Fitting an antibody to a RAMA domain

How does an antibody grip a surface that offers little charge and few large hydrophobic side chains? This site on a RAMA domain-containing protein from Alphaproteobacteria pairs a loop of small residues, rich in available backbone, with helices bearing histidines and a tryptophan. All structures and changes in binding described here are computed predictions, not measurements.

Target: MLYSPNRRWRAKVRADGTLITDDFKGSIHQVGAHVQGAPACNGWQFWCVNVEGRLVPIDFLRQKLRAGMN

Starting antibody Fv: VH: EVQLVESGPALVKPTQTLTLTCSFSGFSLSTTGVGVSWIRQPPGKALEWLALIQYFRGKDYITYSSSLKTRLTISKDTSKSQVVLTMTNMDPVDTATYYCARFDQGRFPGNGGFDLWGRGTLVTVSS VL: QPVLTQPPSASGTPGQRVTISCSGSSSDFDDDDVSWYQQVPGTAPKLLIYGNDNRPSGVPDRFSGSKSATSASLAISGLQSEDEADYYCAALGYSDSVTAVFGGGTKLTVL

Co-folded model of the target and the binder:
Amino acid sequence: MLYSPNRRWRAKVRADGTLITDDFKGSIHQVGAHVQGAPACNGWQFWCVNVEGRLVPIDFLRQKLRAGMN
Amino acid sequence: EVQLVESGPALVKPTQTLTLTCSFSGFSLSTTGVGVSWIRQPPGKALEWLALIQYFRGKDYITYSSSLKTRLTISKDTSKSQVVLTMTNMDPVDTATYYCARFDQGRFPGNGGFDLWGRGTLVTVSS
Amino acid sequence: QPVLTQPPSASGTPGQRVTISCSGSSSDFDDDDVSWYQQVPGTAPKLLIYGNDNRPSGVPDRFSGSKSATSASLAISGLQSEDEADYYCAALGYSDSVTAVFGGGTKLTVL
Repeated sequence: MLYSPNRRWRAKVRADGTLITDDFKGSIHQVGAHVQGAPACNGWQFWCVNVEGRLVPIDFLRQKLRAGMN
Repeated sequence: EVQLVESGPALVKPTQTLTLTCSFSGFSLSTTGVGVSWIRQPPGKALEWLALIQYFRGKDYITYSSSLKTRLTISKDTSKSQVVLTMTNMDPVDTATYYCARFDQGRFPGNGGFDLWGRGTLVTVSS
Repeated sequence: QPVLTQPPSASGTPGQRVTISCSGSSSDFDDDDVSWYQQVPGTAPKLLIYGNDNRPSGVPDRFSGSKSATSASLAISGLQSEDEADYYCAALGYSDSVTAVFGGGTKLTVL
């Protein structure tokens, strides 16, 4: 389960890495833009995972993958 | 018939502020996902994106080139079908042809595209 | 500031297939949409490809685009003399709205 920074929105992660809400599915960017009613969203910075009660942007996962590939 | 036309001074002195106007017809900046962007091209050199203003679901969104952000302001006047760019502290390296272009995320889903460009206006910055 | 690197020039003969590359220096390039623009000398650019690999109406199907995590490519098959132009990639990125960066451009010569 991923959360917006203010916990107003949440989305489930699908097996292919896309997100789904009650009424919309797509990439982390598309779903982030959709819930905000905005033209674009950086989903890596917007969506958070709960780590021991704290919300942490999912970008840390992307950064770990890129560091391991380099 | 969709058109964009750039207007403004052909010659600007160093340190002055440049004001450019994009007059457009055949589309609306009150359609979700539609906007106007400014792109420049120094003579014989590459295109450089400057700014975008777009309308999306009742609100205007503005983005700027990160390297030029402190010098740029973009605005629109929907009643006149115009978009205005100002660029402060002009320098001879800012000599370029300045284009305005329609941006559209409706016709070009995802992050959109610049599908229609004006003819451009040459701005020379010289003492 | 992100950089998109294109070869400064490319060439081909009529009927050949030519590819033009566009390499992103930013770690965000993987998530960006790439579009391609044709600029005939003395004219404004024209949109050729959007969303990495889609052609707008009116663009011949001999133009095609592709994208990987670190690069994008424009291919022109059945090269014609009117294809002689400058070609620019643009990376359209994500923030609270859309941002853009253009590549340095590739001058295509048809021999």

Numbering runs sequentially along each chain. Initially, the antibody's CDR-H2 lies against target G37 to P39, while its light chain reaches target H29, C41, N42, W44, R62 and R66. Each round mutates the best design so far, the parent.

1. Light-chain D31 touches target H29 and hydrogen-bonds to W44, while light-chain S95 grazes target A40, C41 and N42. Is D31Y+S95K a good idea or a bad one? A good one: predicted affinity rises greatly, and this becomes the parent. Y31 spreads across target S27, I28, H29 and W44, while K95 meets target H29 and N42 and forms backbone hydrogen bonds with C41 and N42. The pose shifts, bringing in heavy-chain R57, F108 and P109 but losing some contacts, including the salt bridge from light-chain D28 to target R62. Aromatic coverage and backbone pairing could both help; this round cannot separate them.

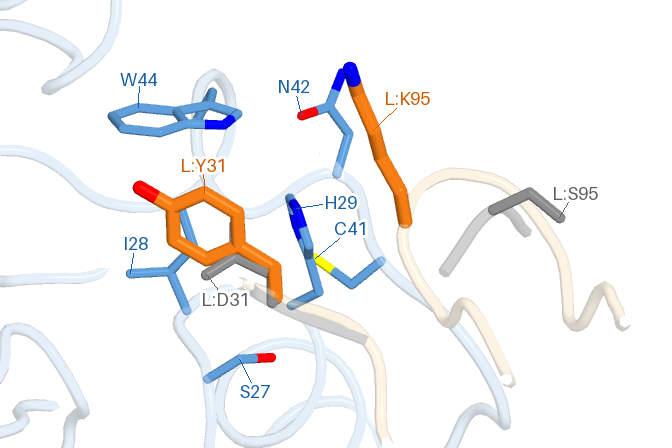
Light-chain D31Y+S95K by target H29, N42 and W44, the old binder laid onto the new pose, with old side chains gray, new ones orange and target residues blue. Here and below, any dashes link polar atoms that lie close in one sampled model; only those that persist from model to model count as bonds in the text.

2. Heavy-chain R57, in CDR-H2, rests against target G37. Does R57T leave binding unchanged? No, predicted binding goes down sharply. The variant cannot be placed reliably on the target. Perhaps short, branched threonine cannot reach the glycine as arginine does.

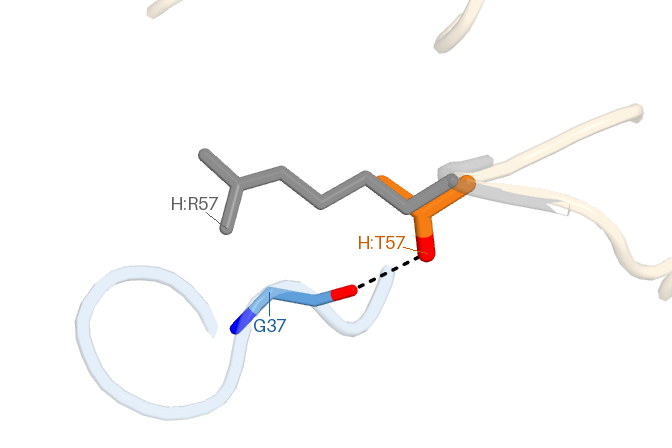
Heavy-chain R57T beside target G37.

3. Heavy-chain F56 covers target G37, A38 and P39. True or false: F56L makes a weaker binder? True, it is predicted to be far weaker. No dependable pose emerges, but a flat ring plausibly suits this stretch of backbone and proline better than branched leucine.

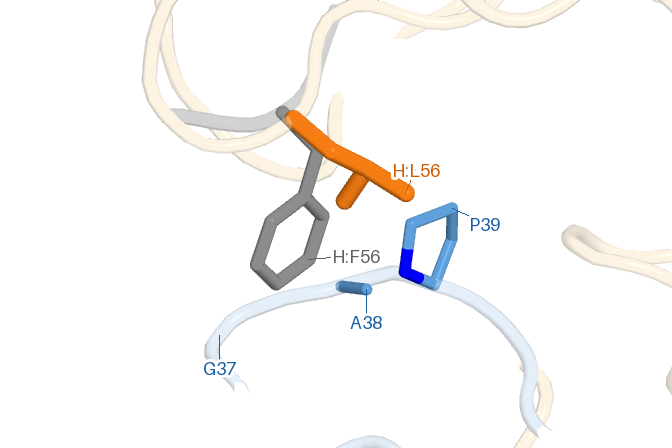
Heavy-chain F56L, laid onto the parent's pose, by target G37, A38 and P39.

4. Light-chain D96, in CDR-L3, only brushes target A40 and N42. What follows from heavy-chain F56L + light-chain D96N, which also removes the ring over target G37 to P39? Greatly reduced predicted binding. The pose is again uncertain, and neutralising the aspartate evidently fails to rescue the leucine.

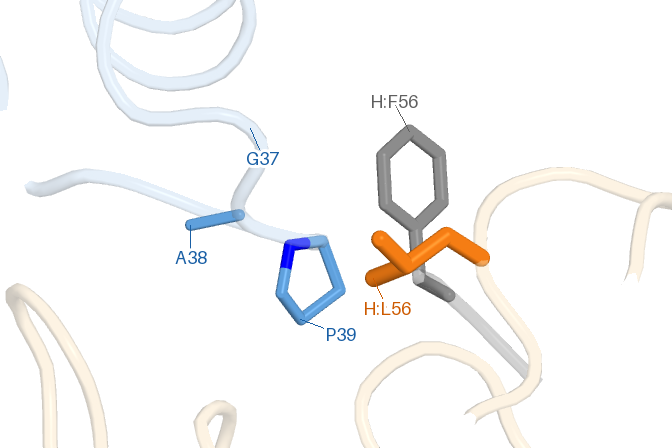
Heavy-chain F56L beside target G37, A38 and P39.

5. Light-chain K95 contacts target H29, C41 and N42, and light-chain V98 touches target P39. Could K95Q+V98M weaken the interaction? Yes, it is expected to weaken it severely. Without a trustworthy structure, contacts cannot explain the loss, and either CDR-L3 mutation could be responsible.

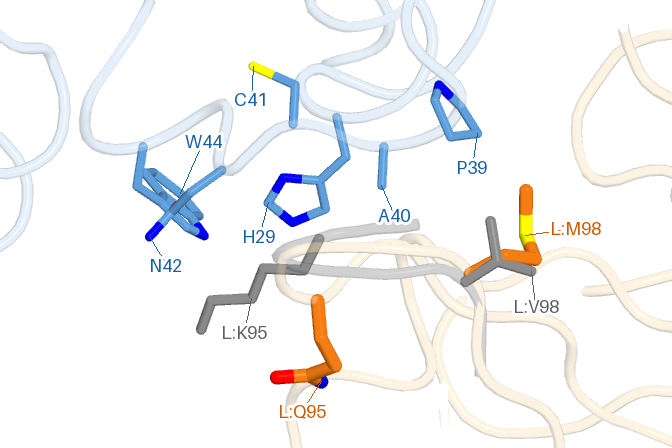
Light-chain K95Q+V98M, laid onto the parent's pose, near target H29, P39, C41 and N42.

6. Heavy-chain F56 covers target G37 to P39, heavy-chain R57 touches target G37, and light-chain Y94 meets target Q30 and the backbone of C41. Is binding impaired by heavy-chain F56Y+R57E + light-chain Y94R? Yes, the prediction is impaired binding. Y56 keeps the ring's contacts and R94 hydrogen-bonds to target H29, but E57 hardly reaches the target. The pose shifts, pulling heavy-chain F108 and P109 off target H34. These losses may outweigh the gains, which include a salt bridge from light-chain D30 to target R62, but no single mutation can be blamed.

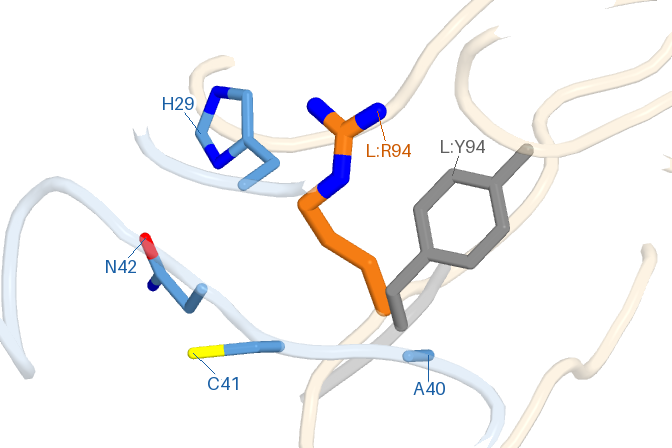
Light-chain Y94R near target H29, C41 and N42, the old binder laid onto the new pose.

7. Heavy-chain F108, in CDR-H3, leans on target H34. F108H: good idea or bad? Good, as computed affinity rises, and the variant becomes the parent. H108 lies against target F24 and hydrogen-bonds to H34. Histidine probably suits this spot because it keeps a flat ring while adding polar nitrogens.

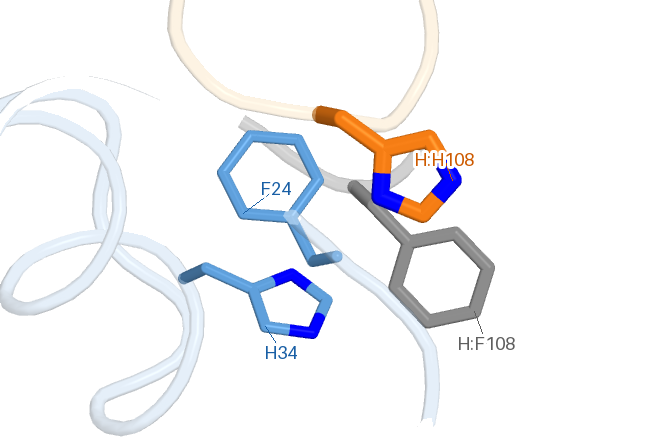
Heavy-chain F108H with target F24 and H34.

8. Heavy-chain F56 covers target G37 to P39, light-chain L92 has no lasting target contact, and light-chain K95 engages target H29, C41 and N42. Does heavy-chain F56Y + light-chain L92I+K95M leave binding unchanged? No, modelled binding goes up, and all three mutations pass into the new parent. Each position keeps its previous contacts, or lack of them, so the contacts do not explain the gain.

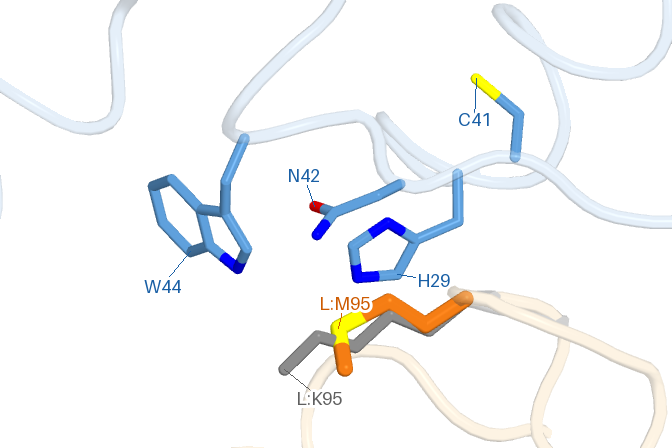
Light-chain K95M among target H29, C41, N42 and W44.

9. Light-chain V98 sits against target P39. True or false: V98F weakens the binder? True, it becomes much weaker in the prediction. F98 merely skims target A40, and light-chain Y94 loses target Q30, although heavy-chain H108 regains a hydrogen bond to target H34 that the parent lacks. The ring is probably too bulky for valine's place beside the proline.

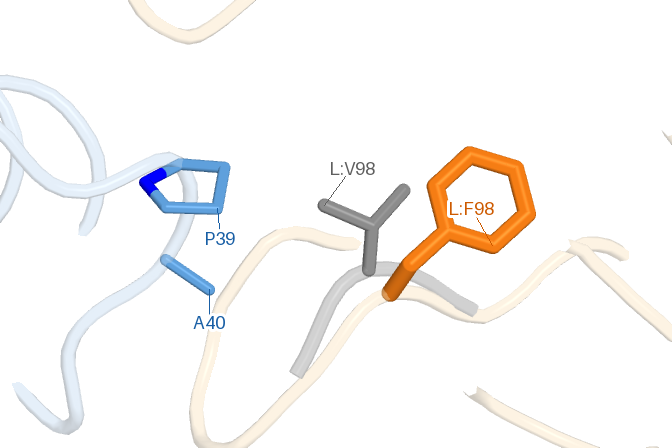
Light-chain V98F near target P39 and A40.

10. Heavy-chain D104, in CDR-H3, makes no consistent target contact, while light-chain M95 touches target H29 and N42 and pairs with the backbone of C41 and N42. What is the consequence of heavy-chain D104Y + light-chain M95K? Essentially unaltered predicted binding, so the parent stays. Y104 finds no steady partner. K95 keeps the packing without the backbone bonds, a loss perhaps offset by light-chain D96 settling against target N42.

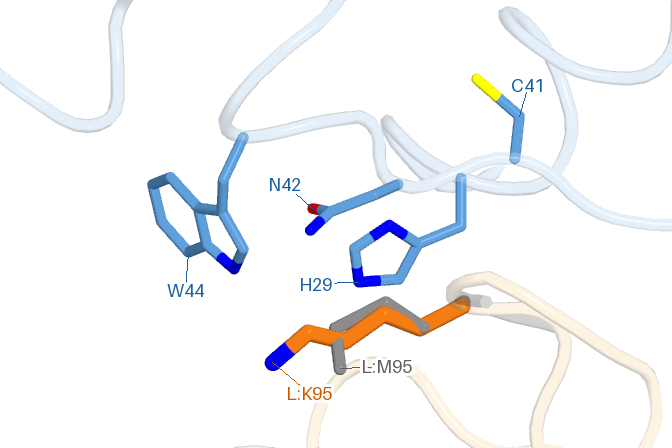
Light-chain M95K near target H29, C41, N42 and W44.

11. Light-chain Y94 touches target Q30 and shares a backbone hydrogen bond with C41. Could Y94P weaken the interaction? Yes, a large weakening is predicted, and no reliable pose results. Proline removes the aromatic ring, lacks a backbone NH and constrains the loop, any of which might disrupt the fit of CDR-L3.

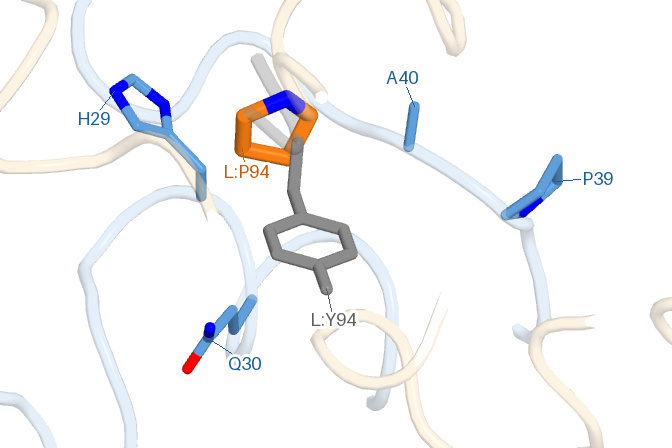
Light-chain Y94P with target H29, Q30, P39 and A40.

12. Heavy-chain Y56 lies over target G37 to P39, and light-chain Y31 spans target S27, I28, H29 and W44. Is binding impaired by heavy-chain Y56F + light-chain Y31D? Yes, computed binding is impaired. F56 keeps the same contacts, whereas D31 hydrogen-bonds to target H29 but loses I28 and W44. That lost nonpolar coverage is a plausible cause, though Y56F may contribute.

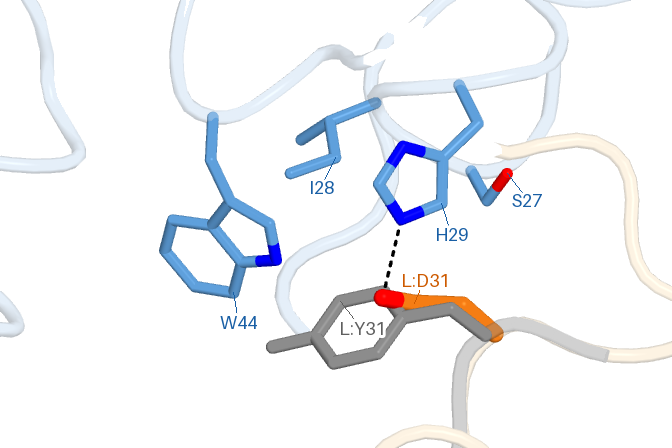
Light-chain Y31D beside target S27, I28, H29 and W44.

13. Heavy-chain Y61, in CDR-H2, rests on target P39. Is Y61R a good idea or a bad one? A bad one: predicted binding drops steeply. R61 still touches the proline, and heavy-chain Q105 gains a hydrogen bond to its backbone, so the contacts alone give no explanation. An aromatic face may suit proline better than a flexible, charged side chain does.

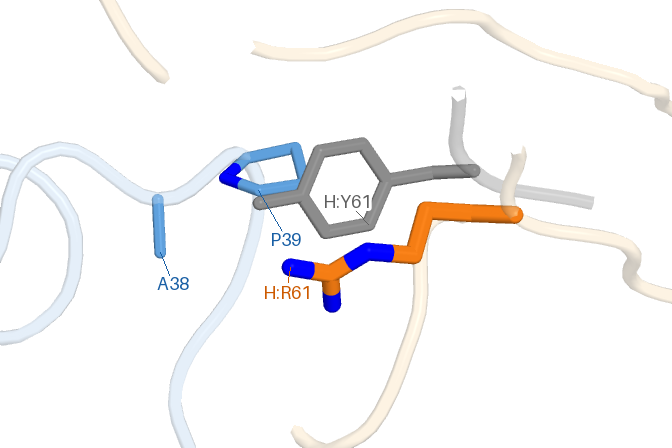
Heavy-chain Y61R by target A38 and P39.

14. Light-chain M95 meets target H29 and N42 and bonds to the backbone of C41 and N42. Does M95K alone leave binding unchanged? Yes, it is predicted to be about the same, and the parent stays. K95 preserves all those contacts. This suggests that the gain in round 8 owes more to heavy-chain F56Y, light-chain L92I or both.

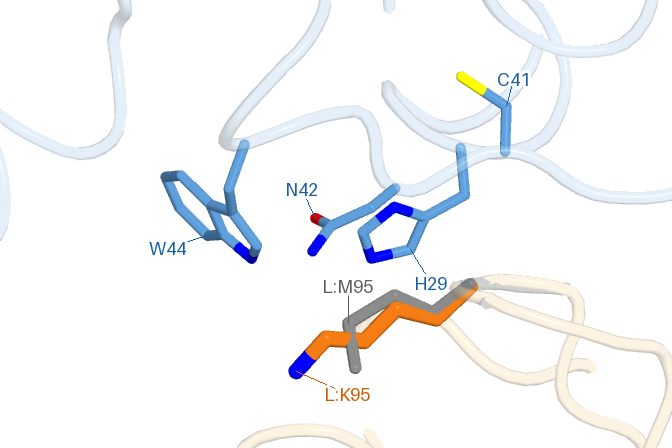
Light-chain M95K beside target H29, C41, N42 and W44.

15. Now shorten that same light-chain M95, which lies along target H29 and N42. True or false: M95S makes a weaker binder? False; modelled binding scarcely shifts, and the parent is kept. S95 still touches target H29 and bonds to C41 and N42, so the backbone seems to matter more than the side chain. That points to light-chain D31Y as the likelier driver in round 1, although the background differs.

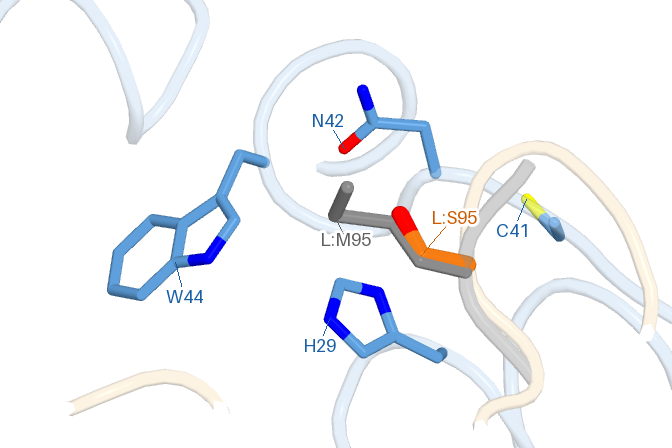
Light-chain M95S with target H29, C41, N42 and W44.

16. Heavy-chain H108 touches target F24, light-chain Y31 covers target S27 to H29 and W44, and light-chain M95 engages target H29, C41 and N42. What does heavy-chain H108F + light-chain Y31V+M95D do? It greatly reduces predicted binding. F108 contacts target F24 and H34, but V31 loses target I28 and W44, and D95 loses both its packing and its backbone bond with target N42. The thinner light-chain interface probably hurts, though the three effects cannot be separated.

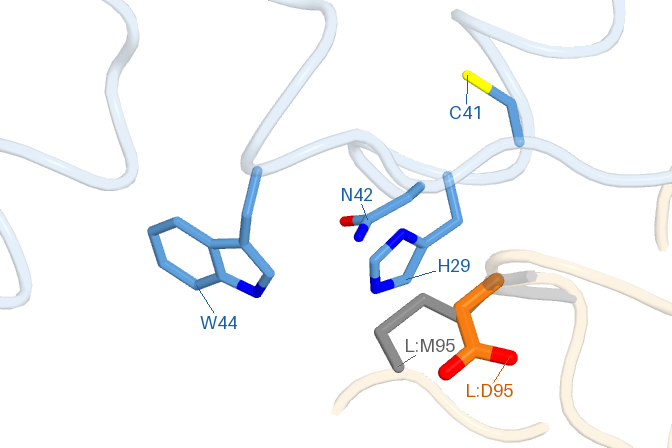
Light-chain M95D near target H29, C41, N42 and W44.

The best design overall comes from round 8 and carries heavy-chain F56Y+F108H and light-chain D31Y+L92I+S95M. It is predicted to bind far better than the start, with a confidently modelled interface.

Final sequence: VH: EVQLVESGPALVKPTQTLTLTCSFSGFSLSTTGVGVSWIRQPPGKALEWLALIQYYRGKDYITYSSSLKTRLTISKDTSKSQVVLTMTNMDPVDTATYYCARFDQGRHPGNGGFDLWGRGTLVTVSS VL: QPVLTQPPSASGTPGQRVTISCSGSSSDFDYDDVSWYQQVPGTAPKLLIYGNDNRPSGVPDRFSGSKSATSASLAISGLQSEDEADYYCAAIGYMDSVTAVFGGGTKLTVL

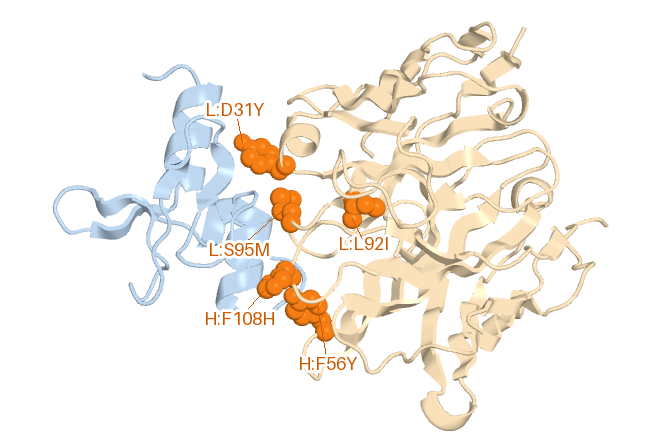
The whole final complex, with the target pale blue, the binder pale orange and side chains that differ from the start as orange spheres.

So what does this target want? The predictions favor aromatic rings laid over its surface: tyrosine at light-chain 31 across target S27, I28, H29 and W44, a ring at heavy-chain 56 over target G37 to P39, and tyrosine at heavy-chain 61 on target P39. They also favor histidine at heavy-chain 108 beside target F24, long arginine at heavy-chain 57 and compact valine at light-chain 98.

Light-chain Y94 and residue 95 supply backbone hydrogen bonds to the target's C41–N42 stretch, with methionine, lysine and serine serving about equally at 95. The predictions argue against proline at light-chain 94, a bulky ring at light-chain 98, threonine at heavy-chain 57, and trading the contacting rings for aliphatic or charged side chains, even when a new hydrogen bond appears in return.